Substitutions in a nanobody against a Leptospirillum copper-binding protein

The target was a copper-binding protein from Leptospirillum, possibly a single domain of it. Its site comprised a strand running from M77 to S82, the preceding loop from G73 to G76, and a stretch from Q104 to G108, along with K53, T61 and F72.

Target sequence: MAGVLGMVLSGTLALADDMGGGMGDMNGMSNMSSGMGSSSSSPAVGHGKGVVKSLDTKAGTVTITHGPIKEFGWKGMTMAFSVKHRSFLSSLKKGEQVQFDVIQDNNGPVITKIEERP

Starting nanobody: QVQLVESVGGLVQPGDSLRLSCAASGPGFSLYNMAWFRQVPGKEREFVSHINRAGLAAYADSVEGRFTISRDSAKRTVYLQMNTLAPEDTAAYYCAAGRNPIFPPDSPKSYDSWGQGTLVTVSS

Predicted complex (target, then binder):
Amino acid sequence: MAGVLGMVLSGTLALADDMGGGMGDMNGMSNMSSGMGSSSSSPAVGHGKGVVKSLDTKAGTVTITHGPIKEFGWKGMTMAFSVKHRSFLSSLKKGEQVQFDVIQDNNGPVITKIEERP
Amino acid sequence: QVQLVESVGGLVQPGDSLRLSCAASGPGFSLYNMAWFRQVPGKEREFVSHINRAGLAAYADSVEGRFTISRDSAKRTVYLQMNTLAPEDTAAYYCAAGRNPIFPPDSPKSYDSWGQGTLVTVSS
């Protein structure tokens, strides 16, 4: 009666709890849970090019007049972006041509990589 | 569901300034991204400006440097300060609101609530 075995099935305890995630393997959901920093290169990254219009080092933002960002369906516009690391701002100047990577976050777009273009 | 009411627009001379306001009623103003669009009869709505829930602004190239968007959470109001107006700024101006921060700010489809519009005329 060691449903044991049989039930290792149920027993493994571990399983039942994960079933909540029901949809997943679950465990699975490792990819969900590893929603992962490691996939921070995720498909949600936009790529932009533009000209630095202004910098606000206290707010941690840069305003860029940029072309389309195809991954997001954005047309060209002038927009303020937060930066992932404030040190990005110290290497930028108004008027510089830049290329950048951007993600969308609940509080708006965040630049995760930016560099001067030649 | 938010309801939006724009201030009365006006007839102004080239070079003048005008400030529009858009009062929002309903819960959750702090969760909304707000925008202004404009439309000339016979043309599609044109993006003017956007301000997200965190206060970060975006502008169409045609108004950048002349228009400023801002928001006041205490008054549940968004503003469009329009400076150096020109005849090409003549349009019906619409306030818009949307809650999804991932949709493109310059697309009308990103916004699910709209004001009735207010006419701004810049004499030619």

Numbering is sequential along each chain, not by an antibody scheme. All structures and outcomes here were computed, and none was measured in an experiment.

In the starting binder, CDR2 paired backbone to backbone with the target's strand and also reached target N107. CDR3 lay against both target loops, and framework residue E64 formed a salt bridge with target K53. Each candidate was built on, and compared with, the best design so far, called the baseline. Substitutions always refer to the binder.

The first candidate combined L56S in CDR2 with P104L in CDR3. L56 had rested on target A80, and P104 on target G73 and W74. The prediction was a large regression from the baseline. Serine only grazed A80, leucine kept G73 but not W74, and CDR3 lost hydrogen bonds to target Q104 and K75 while gaining one to W74. Either substitution could have been responsible.

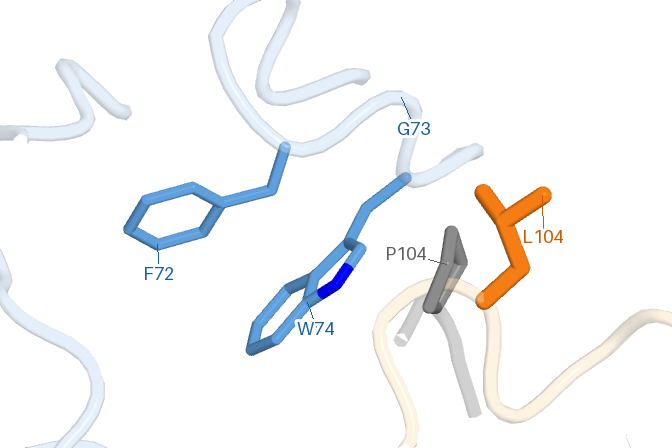
P104L beside target F72, G73 and W74, with the old side chain gray, the new one orange and target residues blue, as in all the close-ups. These views use one predicted model apiece and draw its polar contacts as dashes; the text follows the consensus of the predictions, so the two can differ.

P104Y replaced the same proline, against target G73 and W74, on its own. Calculations indicated that it disfavored complex formation. Tyrosine lay on target F72 instead, and neighboring contacts were reshuffled, with binder P101 leaving target N106 and binder P105 leaving target M77. The large ring may have been hard to fit without disturbing CDR3.

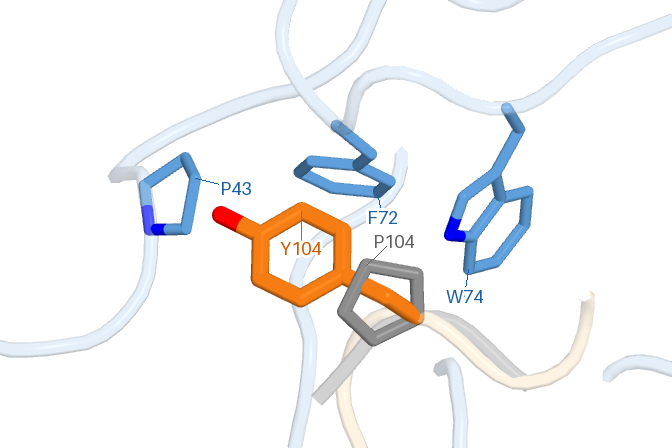
P104Y with target P43, F72 and W74, the old binder overlaid on the new pose.

Next came A58P and I102V. In CDR2, A58 had contacted target M79, while in CDR3, I102 had lain against target Q104 and made a backbone hydrogen bond with it. The pair seemed to diminish predicted affinity greatly. No reliable pose emerged. Proline might have distorted the segment that pairs with the target's strand, but its effect was not isolated.

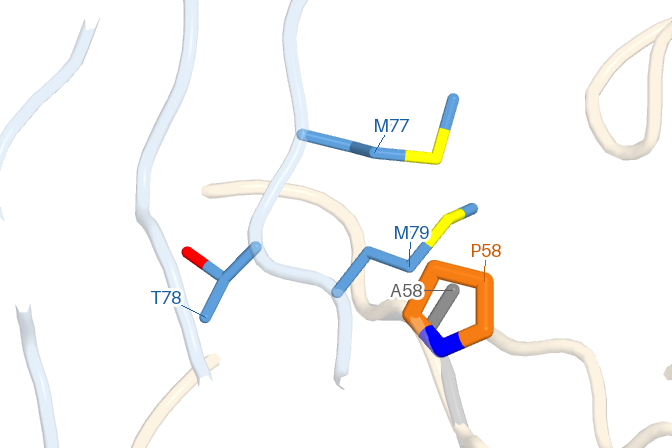
A58P with target M77, T78 and M79, the variant overlaid on the earlier pose.

P104N and P105F replaced adjacent CDR3 prolines, the first touching target G73 and W74, the second W74 and M77. Together they weakened modelled binding. The pose shifted, and phenylalanine extended to target M79 while asparagine only brushed F72 and W74. Removing both prolines may have cost more in loop rigidity than the added packing returned.

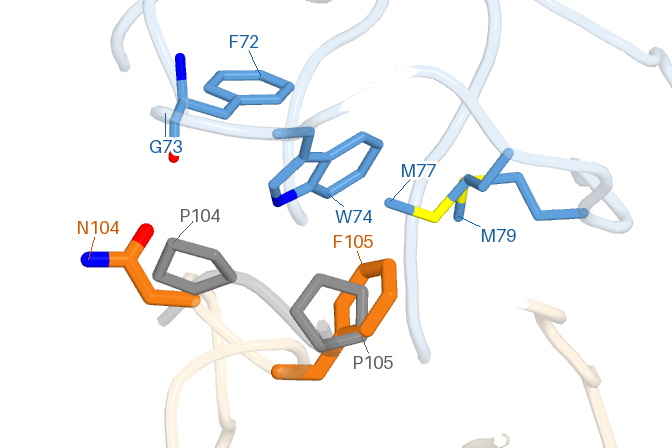
P105F and P104N with target F72, G73, W74, M77 and M79.

D106Q altered a CDR3 aspartate that hydrogen-bonded to the backbone of target K75 and lay against M77. With it, the binder was predicted to bind better. Glutamine preserved both interactions and also packed against K75, probably because its longer, neutral side chain could lie along the lysine while still reaching the backbone. This candidate became the baseline.

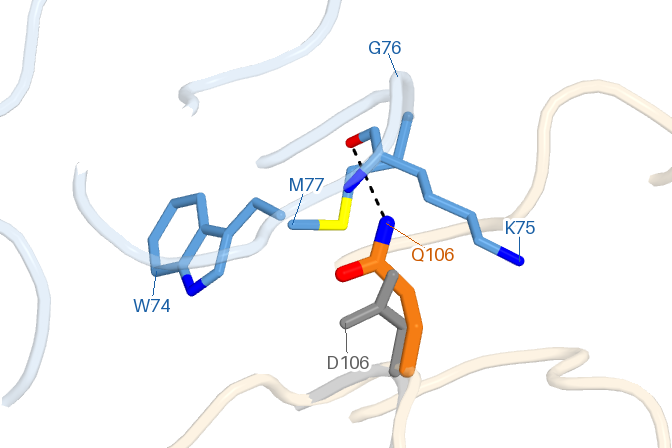
D106Q with target W74, K75, G76 and M77, the old binder overlaid on the new pose.

The following candidate carried N52T and Y59E in CDR2, and F103I and Q106R in CDR3. N52 had bonded to the backbone of target N107, Y59 had paired with target T78, F103 had skimmed target W74 and Q104, and Q106 had held target K75 and M77. Computed binding fell far below the baseline. The complex could not be placed with confidence, leaving the cause unresolved.

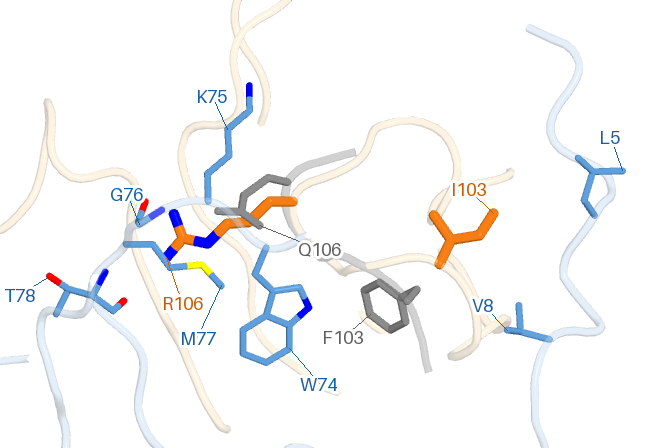
Q106R and F103I with target L5, V8 and W74 through T78, the variant overlaid on the earlier pose.

N52E changed only the asparagine that bonded to the backbone of target N107. It was predicted to be a major step back. The binder moved, and glutamate made only glancing contact with target M79 and N107 through P109. Longer, charged and unable to donate a side-chain hydrogen bond, it was probably a poor replacement for the amide.

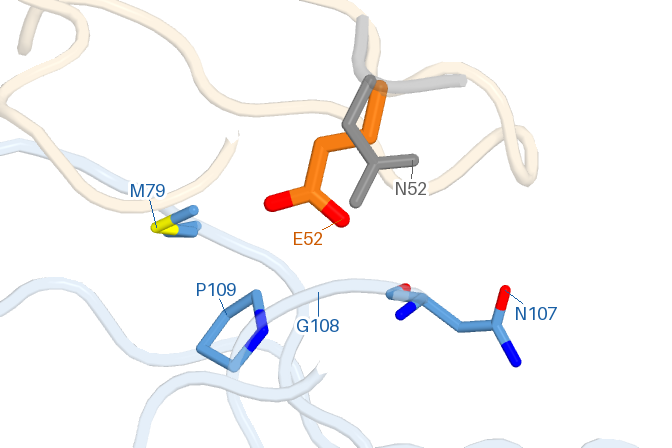
N52E with target M79, N107, G108 and P109, the old binder overlaid on the new pose.

L56S was then tried alone, replacing the leucine on target A80. In the calculations, it strongly disfavored the complex. No dependable pose was found. This suggested that a small polar residue could not replace leucine's nonpolar packing, and that L56S could account for much of the first candidate's result.

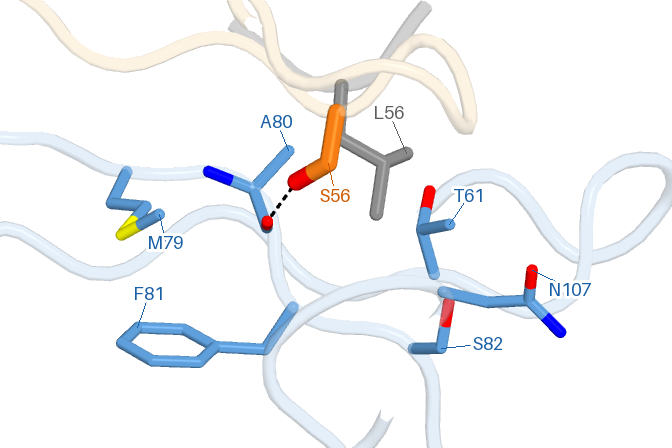
L56S with target T61, M79, A80, F81, S82 and N107.

L56I exchanged that leucine on target A80 for its isomer. Predicted affinity dropped sharply. Isoleucine still packed against A80, so the contacts did not explain the loss. Its branch lies closer to the backbone, and shape may have mattered here as much as hydrophobicity.

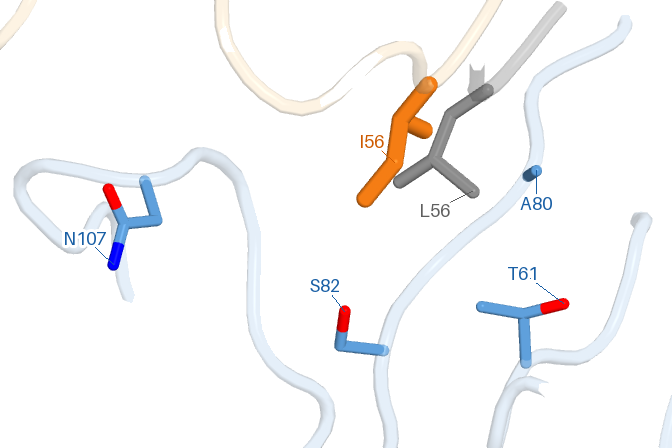
L56I with target T61, A80, S82 and N107.

R53N, A54S and A57L in CDR2 came together with Q106T. R53 had grazed target N106 and N107, A54 had rested on N107, A57 had paired with target A80, and Q106 had engaged target K75 and M77. The set greatly weakened binding in the model. Serine gained a hydrogen bond to N107, leucine kept the strand pairing, and asparagine only brushed N106. Threonine retained just M77, so losing K75 was a possible cause, though not an isolated one.

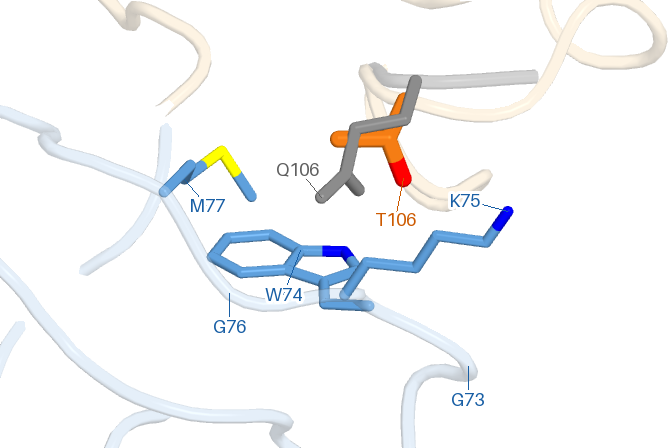
Q106T with target G73 through M77.

Another candidate paired N33H in CDR1 with P104N. N33 had no consistent target contact, and P104 lay against target W74. The resulting binder was expected to bind better. In a shifted pose, N104 kept W74 and hydrogen-bonded to the backbone of target G73, while the backbone of binder F103 bonded to target W74 and Q104. H33 made no stable contact. The new bonds plausibly helped, but P104N had earlier fared worse alongside P105F, and neither substitution could be credited alone. Both entered the baseline.

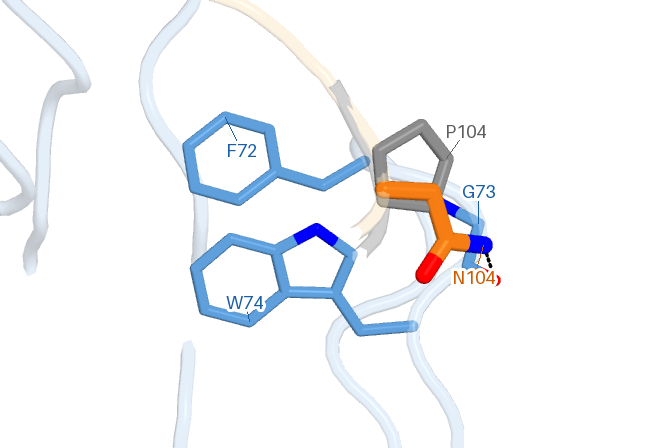
P104N with target F72, G73 and W74, the old binder overlaid on the new pose.

L56V and Y59T both lay in CDR2, where L56 now touched target T61 and A80, and Y59 paired with target T78. Predicted binding was far down on the baseline. Threonine kept the pairing, but valine no longer reached T61. The pose moved, breaking the salt bridge from binder E64 to target K53 and some CDR3 packing. The smaller side chains may have let the binder slip.

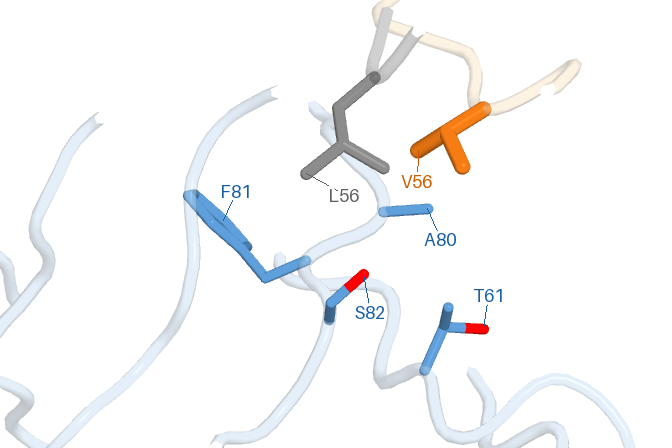
L56V with target T61, A80, F81 and S82.

F103Q replaced a residue whose backbone bonded to target W74 and Q104. The prediction showed essentially no change from the baseline. Both bonds survived a shift in pose, with contacts gained around target N106 and N107 and lost at Q104 and M77. Backbone bonding presumably needed no aromatic ring. The substitution was not kept.

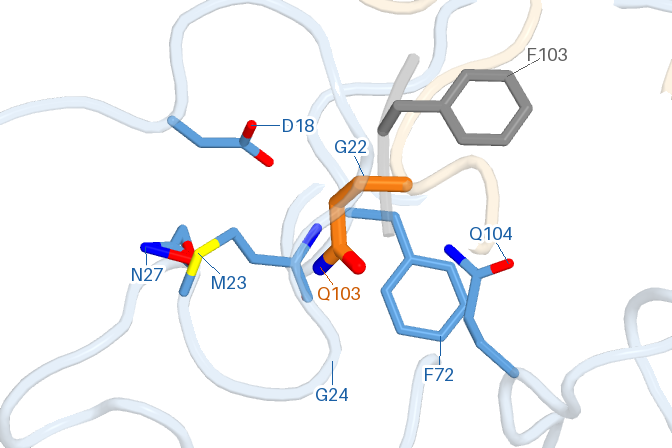
F103Q with target D18, G22, M23, G24, N27, F72 and Q104.

A54V and A57P in CDR2 were combined with P101M and F103L in CDR3. A54 had only skimmed target N107, A57 had paired with target A80, P101 had touched target N106, and F103 had bonded to target W74 and Q104. Calculations indicated that the combination favored complex formation. Valine packed on N107, methionine spanned Q104 through N106, and leucine added packing on Q104. Proline packed on A80 and kept the backbone bond, presumably through its carbonyl. As the pose shifted, binder H33 engaged target N106 and N107, although binder I102 and P105 lost some packing. Broader coverage of the target's Q104 to N107 stretch may have helped. All four substitutions joined the baseline, with no way to divide the credit.

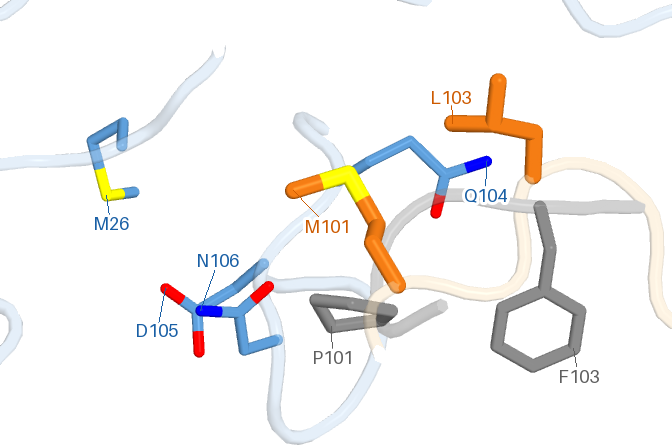
P101M and F103L with target M26, Q104, D105 and N106, the old binder overlaid on the new pose.

The next set was N52I, R53A, L56Y and L103F. N52 and R53 had hydrogen-bonded to target N107, with R53 also against N106. L56 had covered target T61, A80 and S82, and L103 had engaged target W74 and Q104. Computed affinity was greatly diminished. The pose changed, both bonds to N107 vanished, and binder H33 disengaged. Tyrosine kept only T61, and phenylalanine only its backbone bonds. Removing the polar partners of N107 probably contributed.

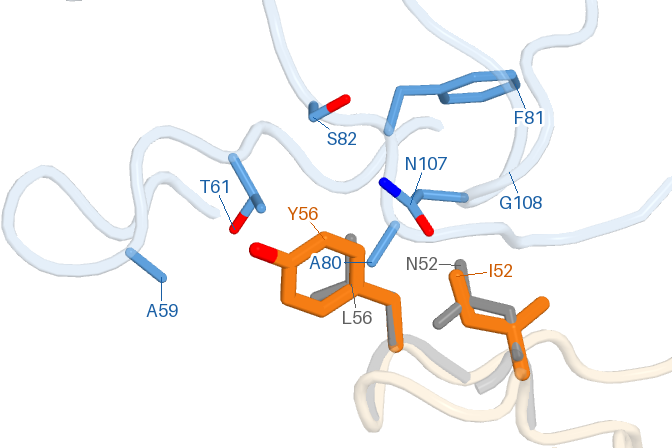
L56Y and N52I with target A59, T61, A80, F81, S82, N107 and G108.

Q106Y replaced the glutamine that bonded to the backbone of target K75 and lay against K75 and M77. It was predicted to weaken binding. Tyrosine kept the packing but bonded to the backbone of target G76 instead, and the pose shifted. Glutamine's reach seemed better matched to this loop.

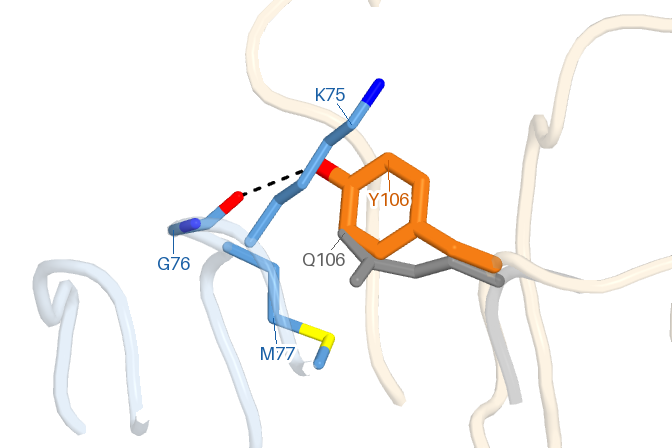
Q106Y with target K75, G76 and M77, the old binder overlaid on the new pose.

L103K put a charge in place of the leucine that packed on target Q104 and made backbone bonds to W74 and Q104. The binder was expected to bind about as well as before. The pose shifted and the packing went, but the bonds remained, again suggesting that the backbone did the work here. The baseline kept leucine.

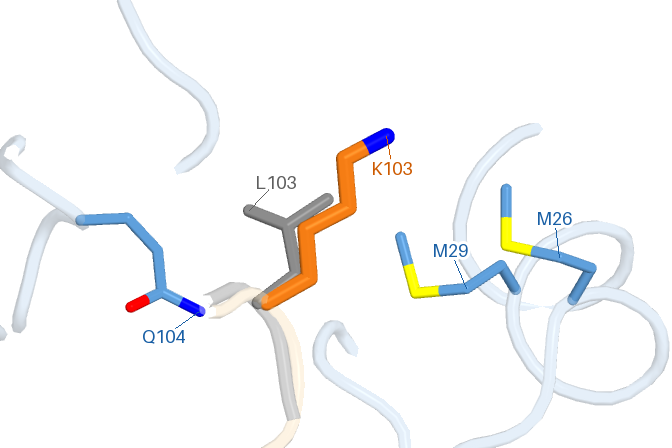
L103K with target M26, M29 and Q104, the old binder overlaid on the new pose.

G55L and L56Y changed neighbors in CDR2. G55 had no lasting target contact, whereas L56 covered target T61, A80 and S82. Modelled binding was down relative to the baseline. In a shifted pose, L55 still found no steady partner, and tyrosine kept T61 and S82 and bonded to the backbone of target A59, but left A80. That trade, or the loss of glycine's flexibility, may have been costly.

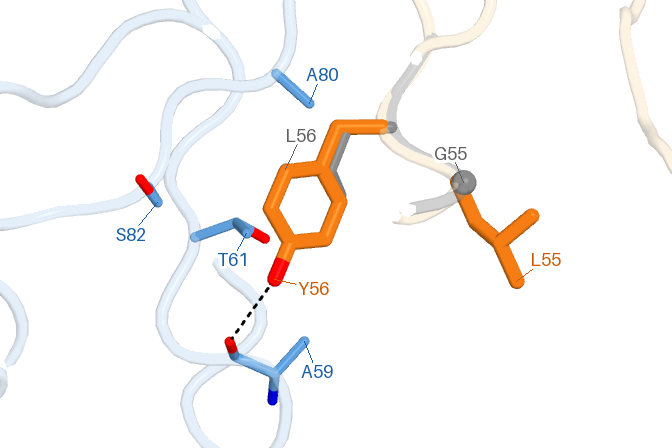
L56Y and G55L with target A59, T61, A80 and S82, the old binder overlaid on the new pose.

The best design overall carried N33H, A54V, A57P, P101M, F103L, P104N and D106Q. It was predicted to bind far better than the starting nanobody, with a confidently modelled interface.

Final sequence: QVQLVESVGGLVQPGDSLRLSCAASGPGFSLYHMAWFRQVPGKEREFVSHINRVGLPAYADSVEGRFTISRDSAKRTVYLQMNTLAPEDTAAYYCAAGRNMILNPQSPKSYDSWGQGTLVTVSS

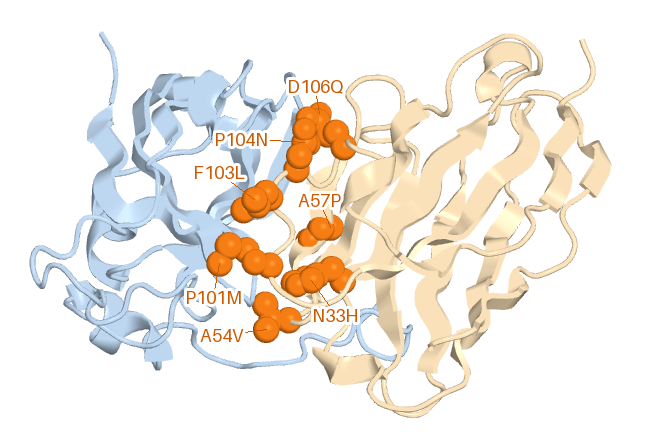
The final complex, with the target pale blue, the binder pale orange and side chains that differ from the start as orange spheres.

Along the target's strand, the predictions favored backbone pairing from binder positions 57 and 59 to A80 and T78, with binder A58 against M79 and binder E64 opposite K53. The patch of target T61, A80 and S82 favored leucine at binder position 56. Serine and even isoleucine were strongly disfavored there, and candidates containing valine or tyrosine also fell behind.

Around target N106 and N107, the predictions favored hydrogen-bonding side chains, especially the short amide of binder N52, where glutamate was one to avoid. Binder H33 and R53 added bonds, and V54 and M101 supplied packing, though none of these was tested alone.

At the target's G73 to M77 segment, the predictions favored neutral amides that reached the backbone: glutamine at binder position 106 and, less certainly, asparagine at 104, with P105 against target W74. Tyrosine was disfavored at both 104 and 106. Binder position 103 tolerated nonpolar, polar and positively charged side chains, apparently because it held target W74 and Q104 through its backbone.